User: The target is an excisionase family DNA-binding protein from Nitrospirota: MNLRVKDVAGLLSISQKTIYRMIKNETIPCFRVGGQWRFDRGEIVSWIEDTRDIPFHASTRKSSFVDEESISVSEFLRRGGIYYNVAANTKEDAISFCLALIKEEVPQMDIRRLFSAIMEREKLCSTAVGHGTAFPHPMPFKEFASRFSSIALCYLDKPIPFGALDNEDVNTLFFIFPRNERRYLRILAKLSRLLKDEEVIAAVKNFSPADNLYEVFARRETEIFRVAEK

The starting nanobody, numbered sequentially rather than by an antibody scheme: QVQLVESGGGLVQPGGSLRLSCAASGFTFSKSLSSWVRQAPGEGFEWVSSITSGGSTNDGDSAKGRFTTSRDDAKNTLYLQMSNLQPEDTGVYYCATLTNPGRRNGEWSWGQGTQVTVSS

Computed backbone of the complex, before any changes:
Amino acid sequence: MNLRVKDVAGLLSISQKTIYRMIKNETIPCFRVGGQWRFDRGEIVSWIEDTRDIPFHASTRKSSFVDEESISVSEFLRRGGIYYNVAANTKEDAISFCLALIKEEVPQMDIRRLFSAIMEREKLCSTAVGHGTAFPHPMPFKEFASRFSSIALCYLDKPIPFGALDNEDVNTLFFIFPRNERRYLRILAKLSRLLKDEEVIAAVKNFSPADNLYEVFARRETEIFRVAEK
Amino acid sequence: QVQLVESGGGLVQPGGSLRLSCAASGFTFSKSLSSWVRQAPGEGFEWVSSITSGGSTNDGDSAKGRFTTSRDDAKNTLYLQMSNLQPEDTGVYYCATLTNPGRRNGEWSWGQGTQVTVSS
Repeated sequence: MNLRVKDVAGLLSISQKTIYRMIKNETIPCFRVGGQWRFDRGEIVSWIEDTRDIPFHASTRKSSFVDEESISVSEFLRRGGIYYNVAANTKEDAISFCLALIKEEVPQMDIRRLFSAIMEREKLCSTAVGHGTAFPHPMPFKEFASRFSSIALCYLDKPIPFGALDNEDVNTLFFIFPRNERRYLRILAKLSRLLKDEEVIAAVKNFSPADNLYEVFARRETEIFRVAEK
Repeated sequence: QVQLVESGGGLVQPGGSLRLSCAASGFTFSKSLSSWVRQAPGEGFEWVSSITSGGSTNDGDSAKGRFTTSRDDAKNTLYLQMSNLQPEDTGVYYCATLTNPGRRNGEWSWGQGTQVTVSS
């Protein structure tokens, strides 16, 4: 698949200006077609999964308040919870039914606006990045900013079409509710890296009980990202 | 009251086959997610396979295509067909089922397990 800058900006939920900066800094896989920047969707998906280094622009120079920048996928997953065996036949139903379950734990959530925002985001470009997994999230982040960042994991009772690049139907949804765009990118990078870990993948693919999933995510997150903290 | 009773375990030679059954009662089995879990001696629990209410299966890599999970909703029974068994498959095999899938983190119930021993 052959994506334009606008398409990649949508996929990553970041500005086109940021994409052009990544191109200039040679930090995003890209090529030219007829003088225009193009991106292979498979390469971008793999690049997202491999990177925790998606750069935030220098215009966000905030070196002194990083104590709120600590990202814990395992902690956020505990906040959002895990929901099993959701019966849905379409992308729209899957997102709607999962949000209804999540709302029972967070009553202040505006489900109708959130559903609409997530669906509009999905129309731009599917969040199904491969291996039966999707990452539904709302845009714009300011309107739907979570008071505390969280991740909700929802398992469908069967795989359904989601527009995935690998043409694999989706049965696993990670809903991401970040406090802001910067946190979203960091959460996505860390989560994508964890979902490449053999132990994490095995636990997720086996529909493991919540306590097992929380333990595996916490332990592997600590081990994998300890070196990066240095 | 939820009850899960495993059966069909036993002693088998390497390369042999077994079919495990899990009889379920006390909940709506046809709307459940059910799993086979095993514990080798001195080891932790290993999720072997799962089957959703929609019929989707997900088998762990440890089985490498040797195990088939199925369900018979008319009989409220979960099955694990095991083939080409090896000594490392030895352990207690449990049926685990999600009895309340609509709740955050779900609620899981476990059977008492059935012993599978693979040796000469």

Advisor: All structures and binding effects here are computed estimates, untested by experiment.

User: The binder's Leu98, in CDR3, rests against the target's Tyr84. What happens to binding with L98W?

Advisor: Binding probably deteriorates sharply, so the starting design stays the parent. Trp98 cannot be placed reliably in the model; its double ring may be too bulky here.

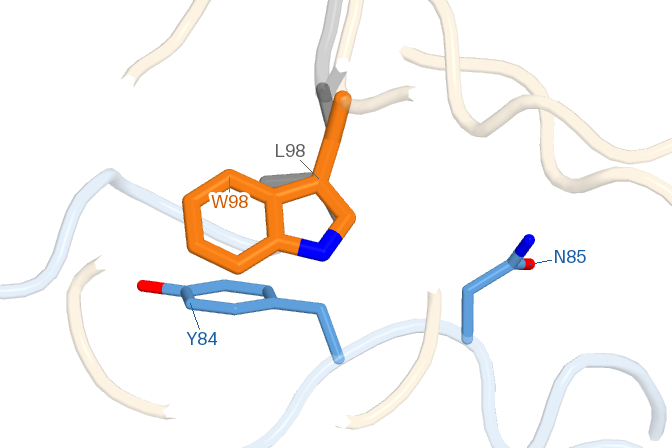
L98W beside target Tyr84 and Asn85, with the old side chain gray, the new one orange and target residues blue. Each close-up shows one of several predicted models, with close polar atoms joined by dashes; the text goes by what most predictions agree on, which may be fewer bonds.

User: Binder Ser56, in CDR2, only grazes target Asp157, Lys158 and Pro159. Is S56Y positive, negative or null for affinity?

Advisor: Positive, by prediction, and this variant becomes the parent. Tyr56 lies against target Pro159 and Phe207, although binder Asn58 loses contact with Phe207. The ring probably covers a nonpolar patch that serine leaves exposed.

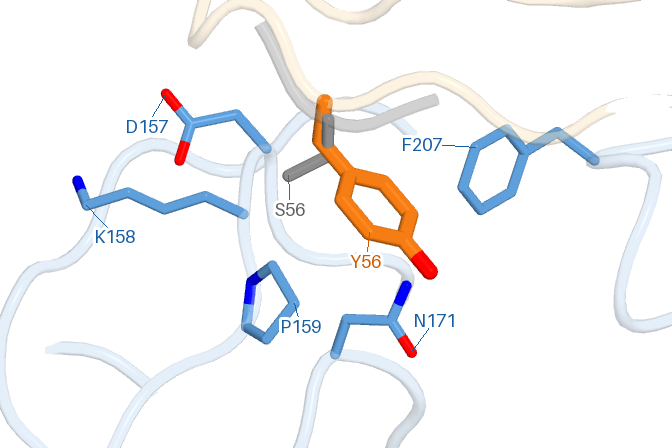
S56Y near target Lys158, Pro159 and Phe207.

User: Binder Ser53, in CDR2, hydrogen-bonds to target Asn85 and Asp157. Does S53H make it bind better?

Advisor: No, it is predicted to bind worse, so Ser53 stays. Histidine touches and bonds to Asp157 but loses both the backbone and side-chain bonds to Asn85, which also slips away from binder Leu33. Serine's small size likely suits this polar spot.

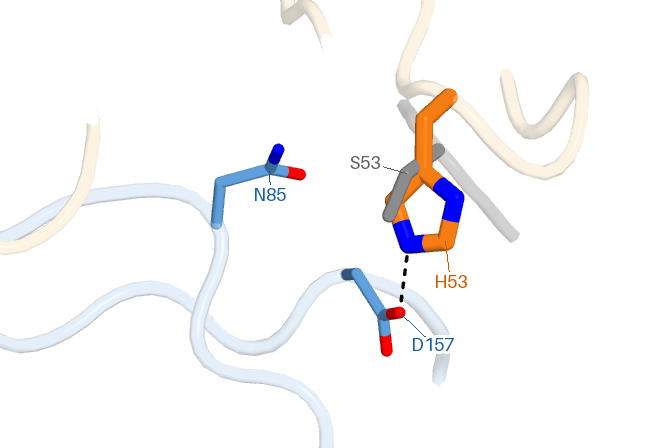
S53H with target Asn85 and Asp157.

User: Binder Tyr56 sits against target Pro159 and Phe207. Does the Y56F variant hold on as well?

Advisor: Yes, about as well in the model, and the parent keeps tyrosine. Phenylalanine touches the same residues, suggesting that the ring matters more than the hydroxyl.

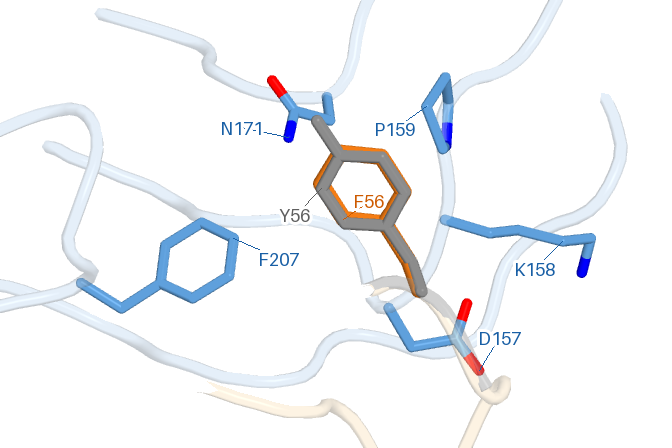
Y56F beside target Pro159 and Phe207.

User: Binder Gly54, in CDR2, hardly reaches target Asp157. What happens with G54S?

Advisor: Predicted binding improves, and the swap joins the parent. Ser54 hydrogen-bonds to the backbone of target Asp157 and nestles against that residue and Lys158, which binder Tyr56 now touches too. The added hydroxyl probably helps fasten CDR2 to this target loop.

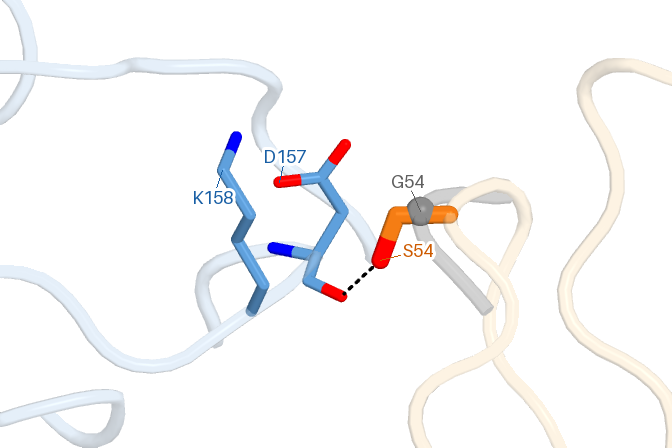
G54S with target Asp157 and Lys158.

User: Binder Leu33, in CDR1, contacts target Tyr84, Asn85 and Phe207. Rate L33I for affinity.

Advisor: Negative, as modelled, so leucine stays. Ile33 keeps Tyr84 and Asn85 but loses Phe207, and binder Ser54 parts from target Lys158. Branching closer to the backbone may stop the side chain from spanning both aromatic rings.

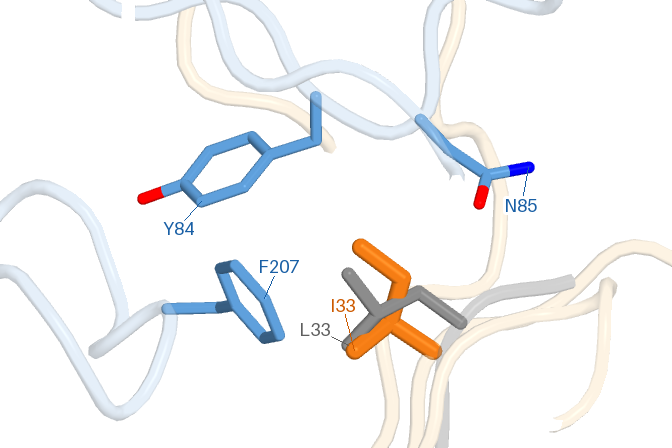
L33I among target Tyr84, Asn85 and Phe207.

User: Binder Tyr56 now covers target Lys158, Pro159 and Phe207. Does Y56N improve binding?

Advisor: No, computed binding weakens, and the parent stands. Asn56 merely brushes target Asp157 and Pro159. Binder Ser54 loses target Lys158, and binder Asn58 loses its bond to the backbone of target Lys205. Like serine, asparagine seems too small and polar for this patch.

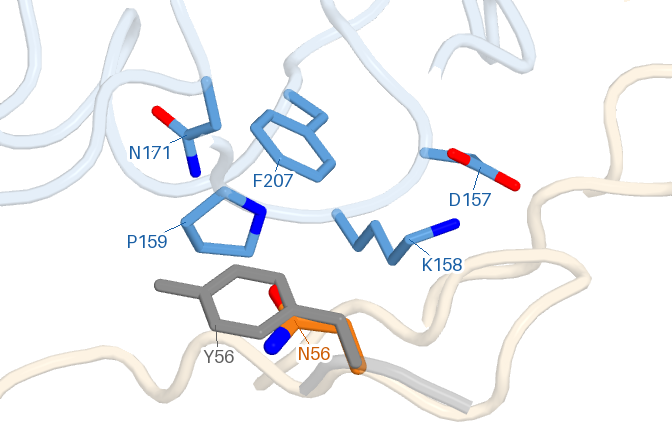
Y56N near target Asp157, Pro159 and Phe207.

User: Binder Arg103, in CDR3, skims target Ile82 and Tyr83. Does the R103K variant hold on as well?

Advisor: Yes, it is expected to do about as well, and the parent keeps arginine. Lysine makes the same faint contacts and retains the charge, which probably explains the lack of change.

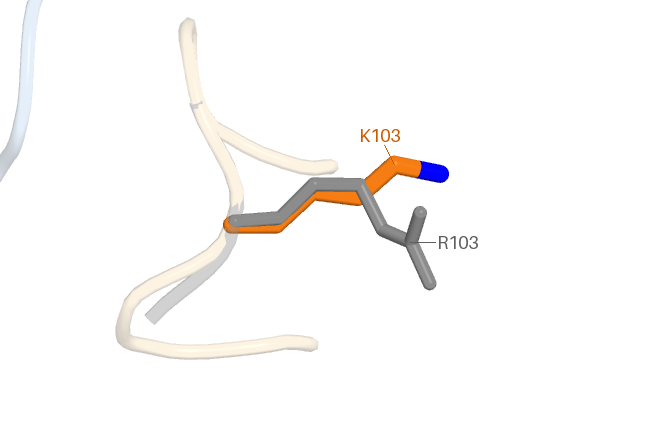
R103K, with no target residue near enough to draw.

User: Binder Asn58, in CDR2, touches target Lys205 and bonds to its backbone, while binder Leu98 meets target Tyr84. What happens with N58R plus L98P?

Advisor: Binding is predicted to improve, and both swaps enter the parent. Arg58 gives up the hydrogen bond but lies along target Lys205 and Phe207, despite the lysine's like charge. Pro98 still meets Tyr84, which gains packing and a backbone-to-backbone bond from binder Pro101, plus a hydrogen bond from binder Trp108. Binder Leu33 loses target Asn85. Proline may shape CDR3 around Tyr84, but neither swap can be credited separately.

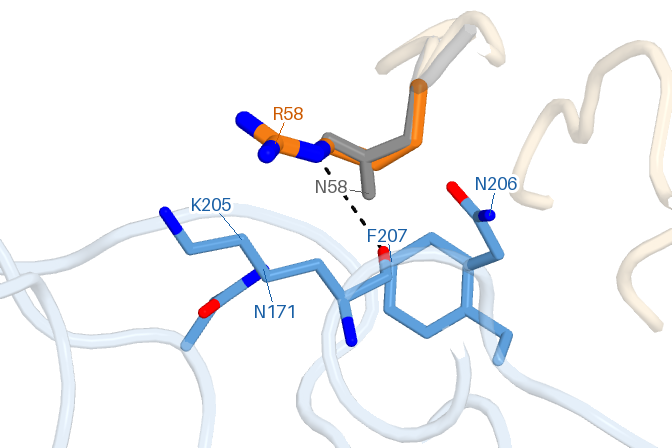
N58R near target Lys205, Asn206 and Phe207.

User: Binder Leu33 spans target Tyr84 and Phe207, and binder Ser53 bonds to target Asn85. Rate L33F with S53N.

Advisor: Strongly negative, by prediction, so neither is kept. Phe33 reaches all three target residues, but Asn53 loses the Asn85 bonds. Binder Ser50 and Ser54 lose packing against target Phe207 and Asp157, respectively. New contacts, from binder Tyr56 to target Asn171 and binder Pro101 to Asn85, apparently cannot compensate. The larger pair may push CDR2 out of place.

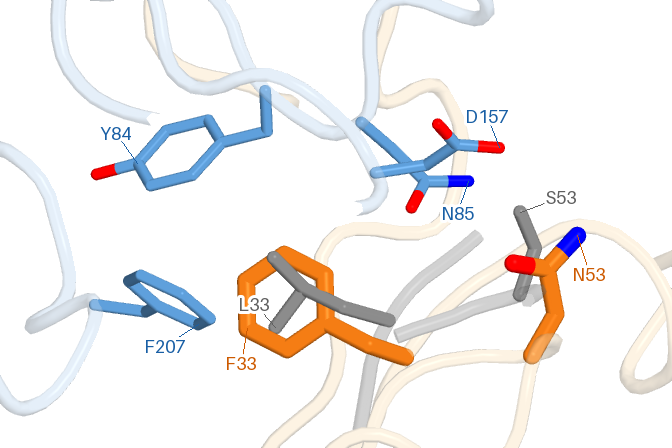
L33F and S53N with target Tyr84, Asn85, Asp157 and Phe207.

User: Binder Leu33 touches those same two rings, while binder Gly106, in CDR3, grazes target Ile82 and Tyr84. Does L33V with G106N bind better?

Advisor: No, modelled binding is far worse, and both are dropped. Val33 retains both rings, and Asn106 only brushes target Ala210. Binder Pro101 loses its bond and packing with Tyr84, and binder Arg58's charge moves away from target Lys205. CDR3 may be shifting, though either swap could be responsible.

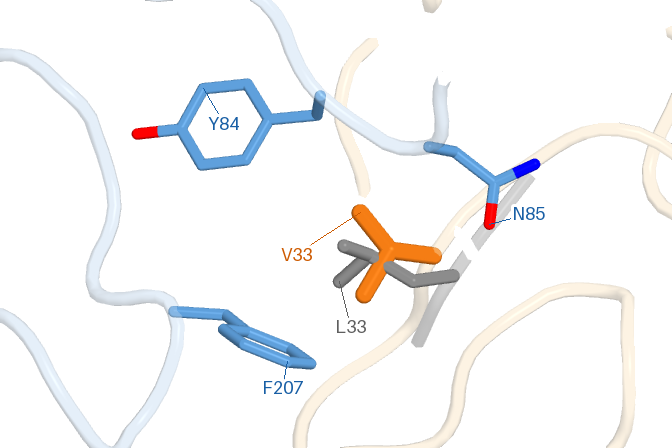
L33V among target Tyr84, Asn85 and Phe207.

User: Binder Asn105, in CDR3, bonds to target Ile82's backbone through both its backbone and side chain. It also touches target Ala210 and Tyr214, bonding to the latter. Does N105S hold on as well?

Advisor: No, it is expected to hold far less well, so asparagine stays. Ser105 keeps only the backbone-to-backbone bond and now touches target Tyr84. That tyrosine loses binder Leu33 and its bond to binder Pro101. Serine is probably too short to bridge Ile82 and Tyr214 as the amide does.

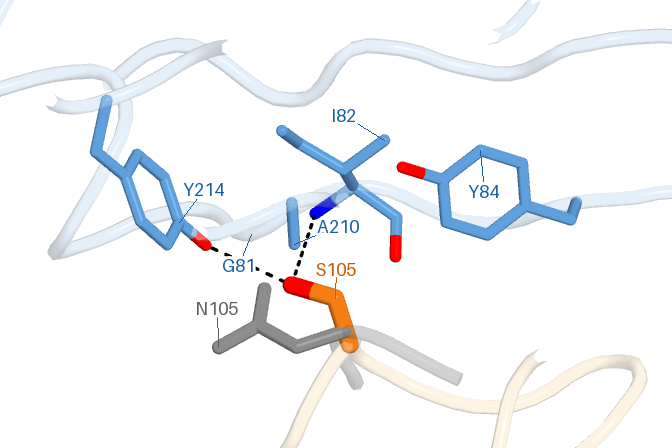
N105S with target Ile82, Tyr84, Ala210 and Tyr214.

User: Binder Tyr56 covers target Lys158, Pro159 and Phe207, and binder Asn105 forms that bridge. What happens with Y56W plus N105S?

Advisor: Predicted binding deteriorates, leaving the parent unchanged. Trp56 keeps tyrosine's contacts and adds target Asn171, but Ser105 has no lasting contact, and binder Leu33 and Pro101 both lose target Tyr84. The drop is milder than with N105S alone, so the broader ring may partly offset the missing bridge.

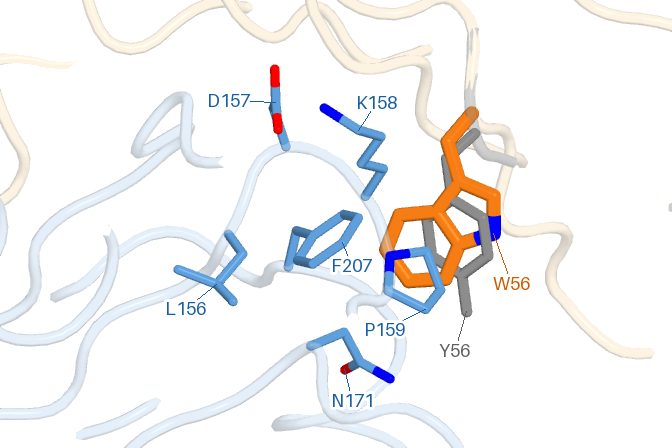
Y56W near target Lys158, Pro159, Asn171 and Phe207.

User: Binder Ser32, in CDR1, scarcely meets target Asn85, and binder Pro98 rests on target Tyr84. Rate S32G with P98H.

Advisor: Negative in the model, so neither carries forward. Gly32 and His98 keep those contacts, but binder Lys31 loses its backbone bond to Asn85, and binder Pro101 lets go of Tyr84. Both swaps allow more backbone freedom, which may loosen the loops.

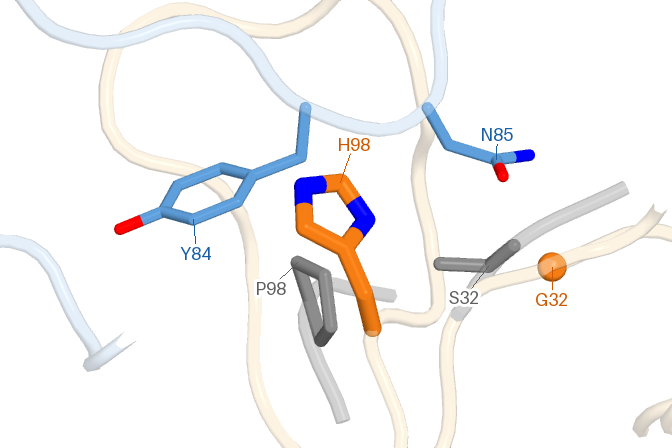
P98H and S32G beside target Tyr84 and Asn85.

User: Which design comes out best?

Advisor: The parent carrying G54S, S56Y, N58R and L98P is predicted to bind far better than the start, with a confidently modelled interface.

Its sequence: QVQLVESGGGLVQPGGSLRLSCAASGFTFSKSLSSWVRQAPGEGFEWVSSITSSGYTRDGDSAKGRFTTSRDDAKNTLYLQMSNLQPEDTGVYYCATPTNPGRRNGEWSWGQGTQVTVSS

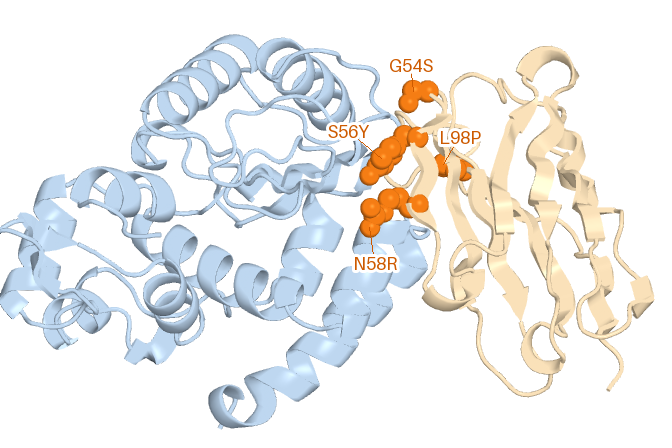
The final complex, with the target pale blue, the binder pale orange and the side chains that differ from the start as orange spheres.

User: What does this target want from a binder?

Advisor: The predictions favor a close fit around target Tyr84 and Phe207, bridged by leucine at binder position 33. In CDR2, they favor an aromatic ring at 56 over target Pro159 and Phe207, and small serines at 53 and 54 bonding to target Asn85 and Asp157. Binder Arg58 and Pro98 are favored as a pair, with binder Pro101 and Trp108 holding Tyr84. At binder position 105, they favor an asparagine linking target Ile82 and Tyr214.

Binder Trp47 adds packing, and binder Ser50, Thr52 and Arg104 bond to the target's backbone, though no swap tests them. Binder position 103 accepts arginine or lysine.

The predictions argue against tryptophan at 98, histidine at 53, isoleucine at 33, serine at 105 and small polar residues at 56, and against combinations that pull binder Pro101 away from target Tyr84.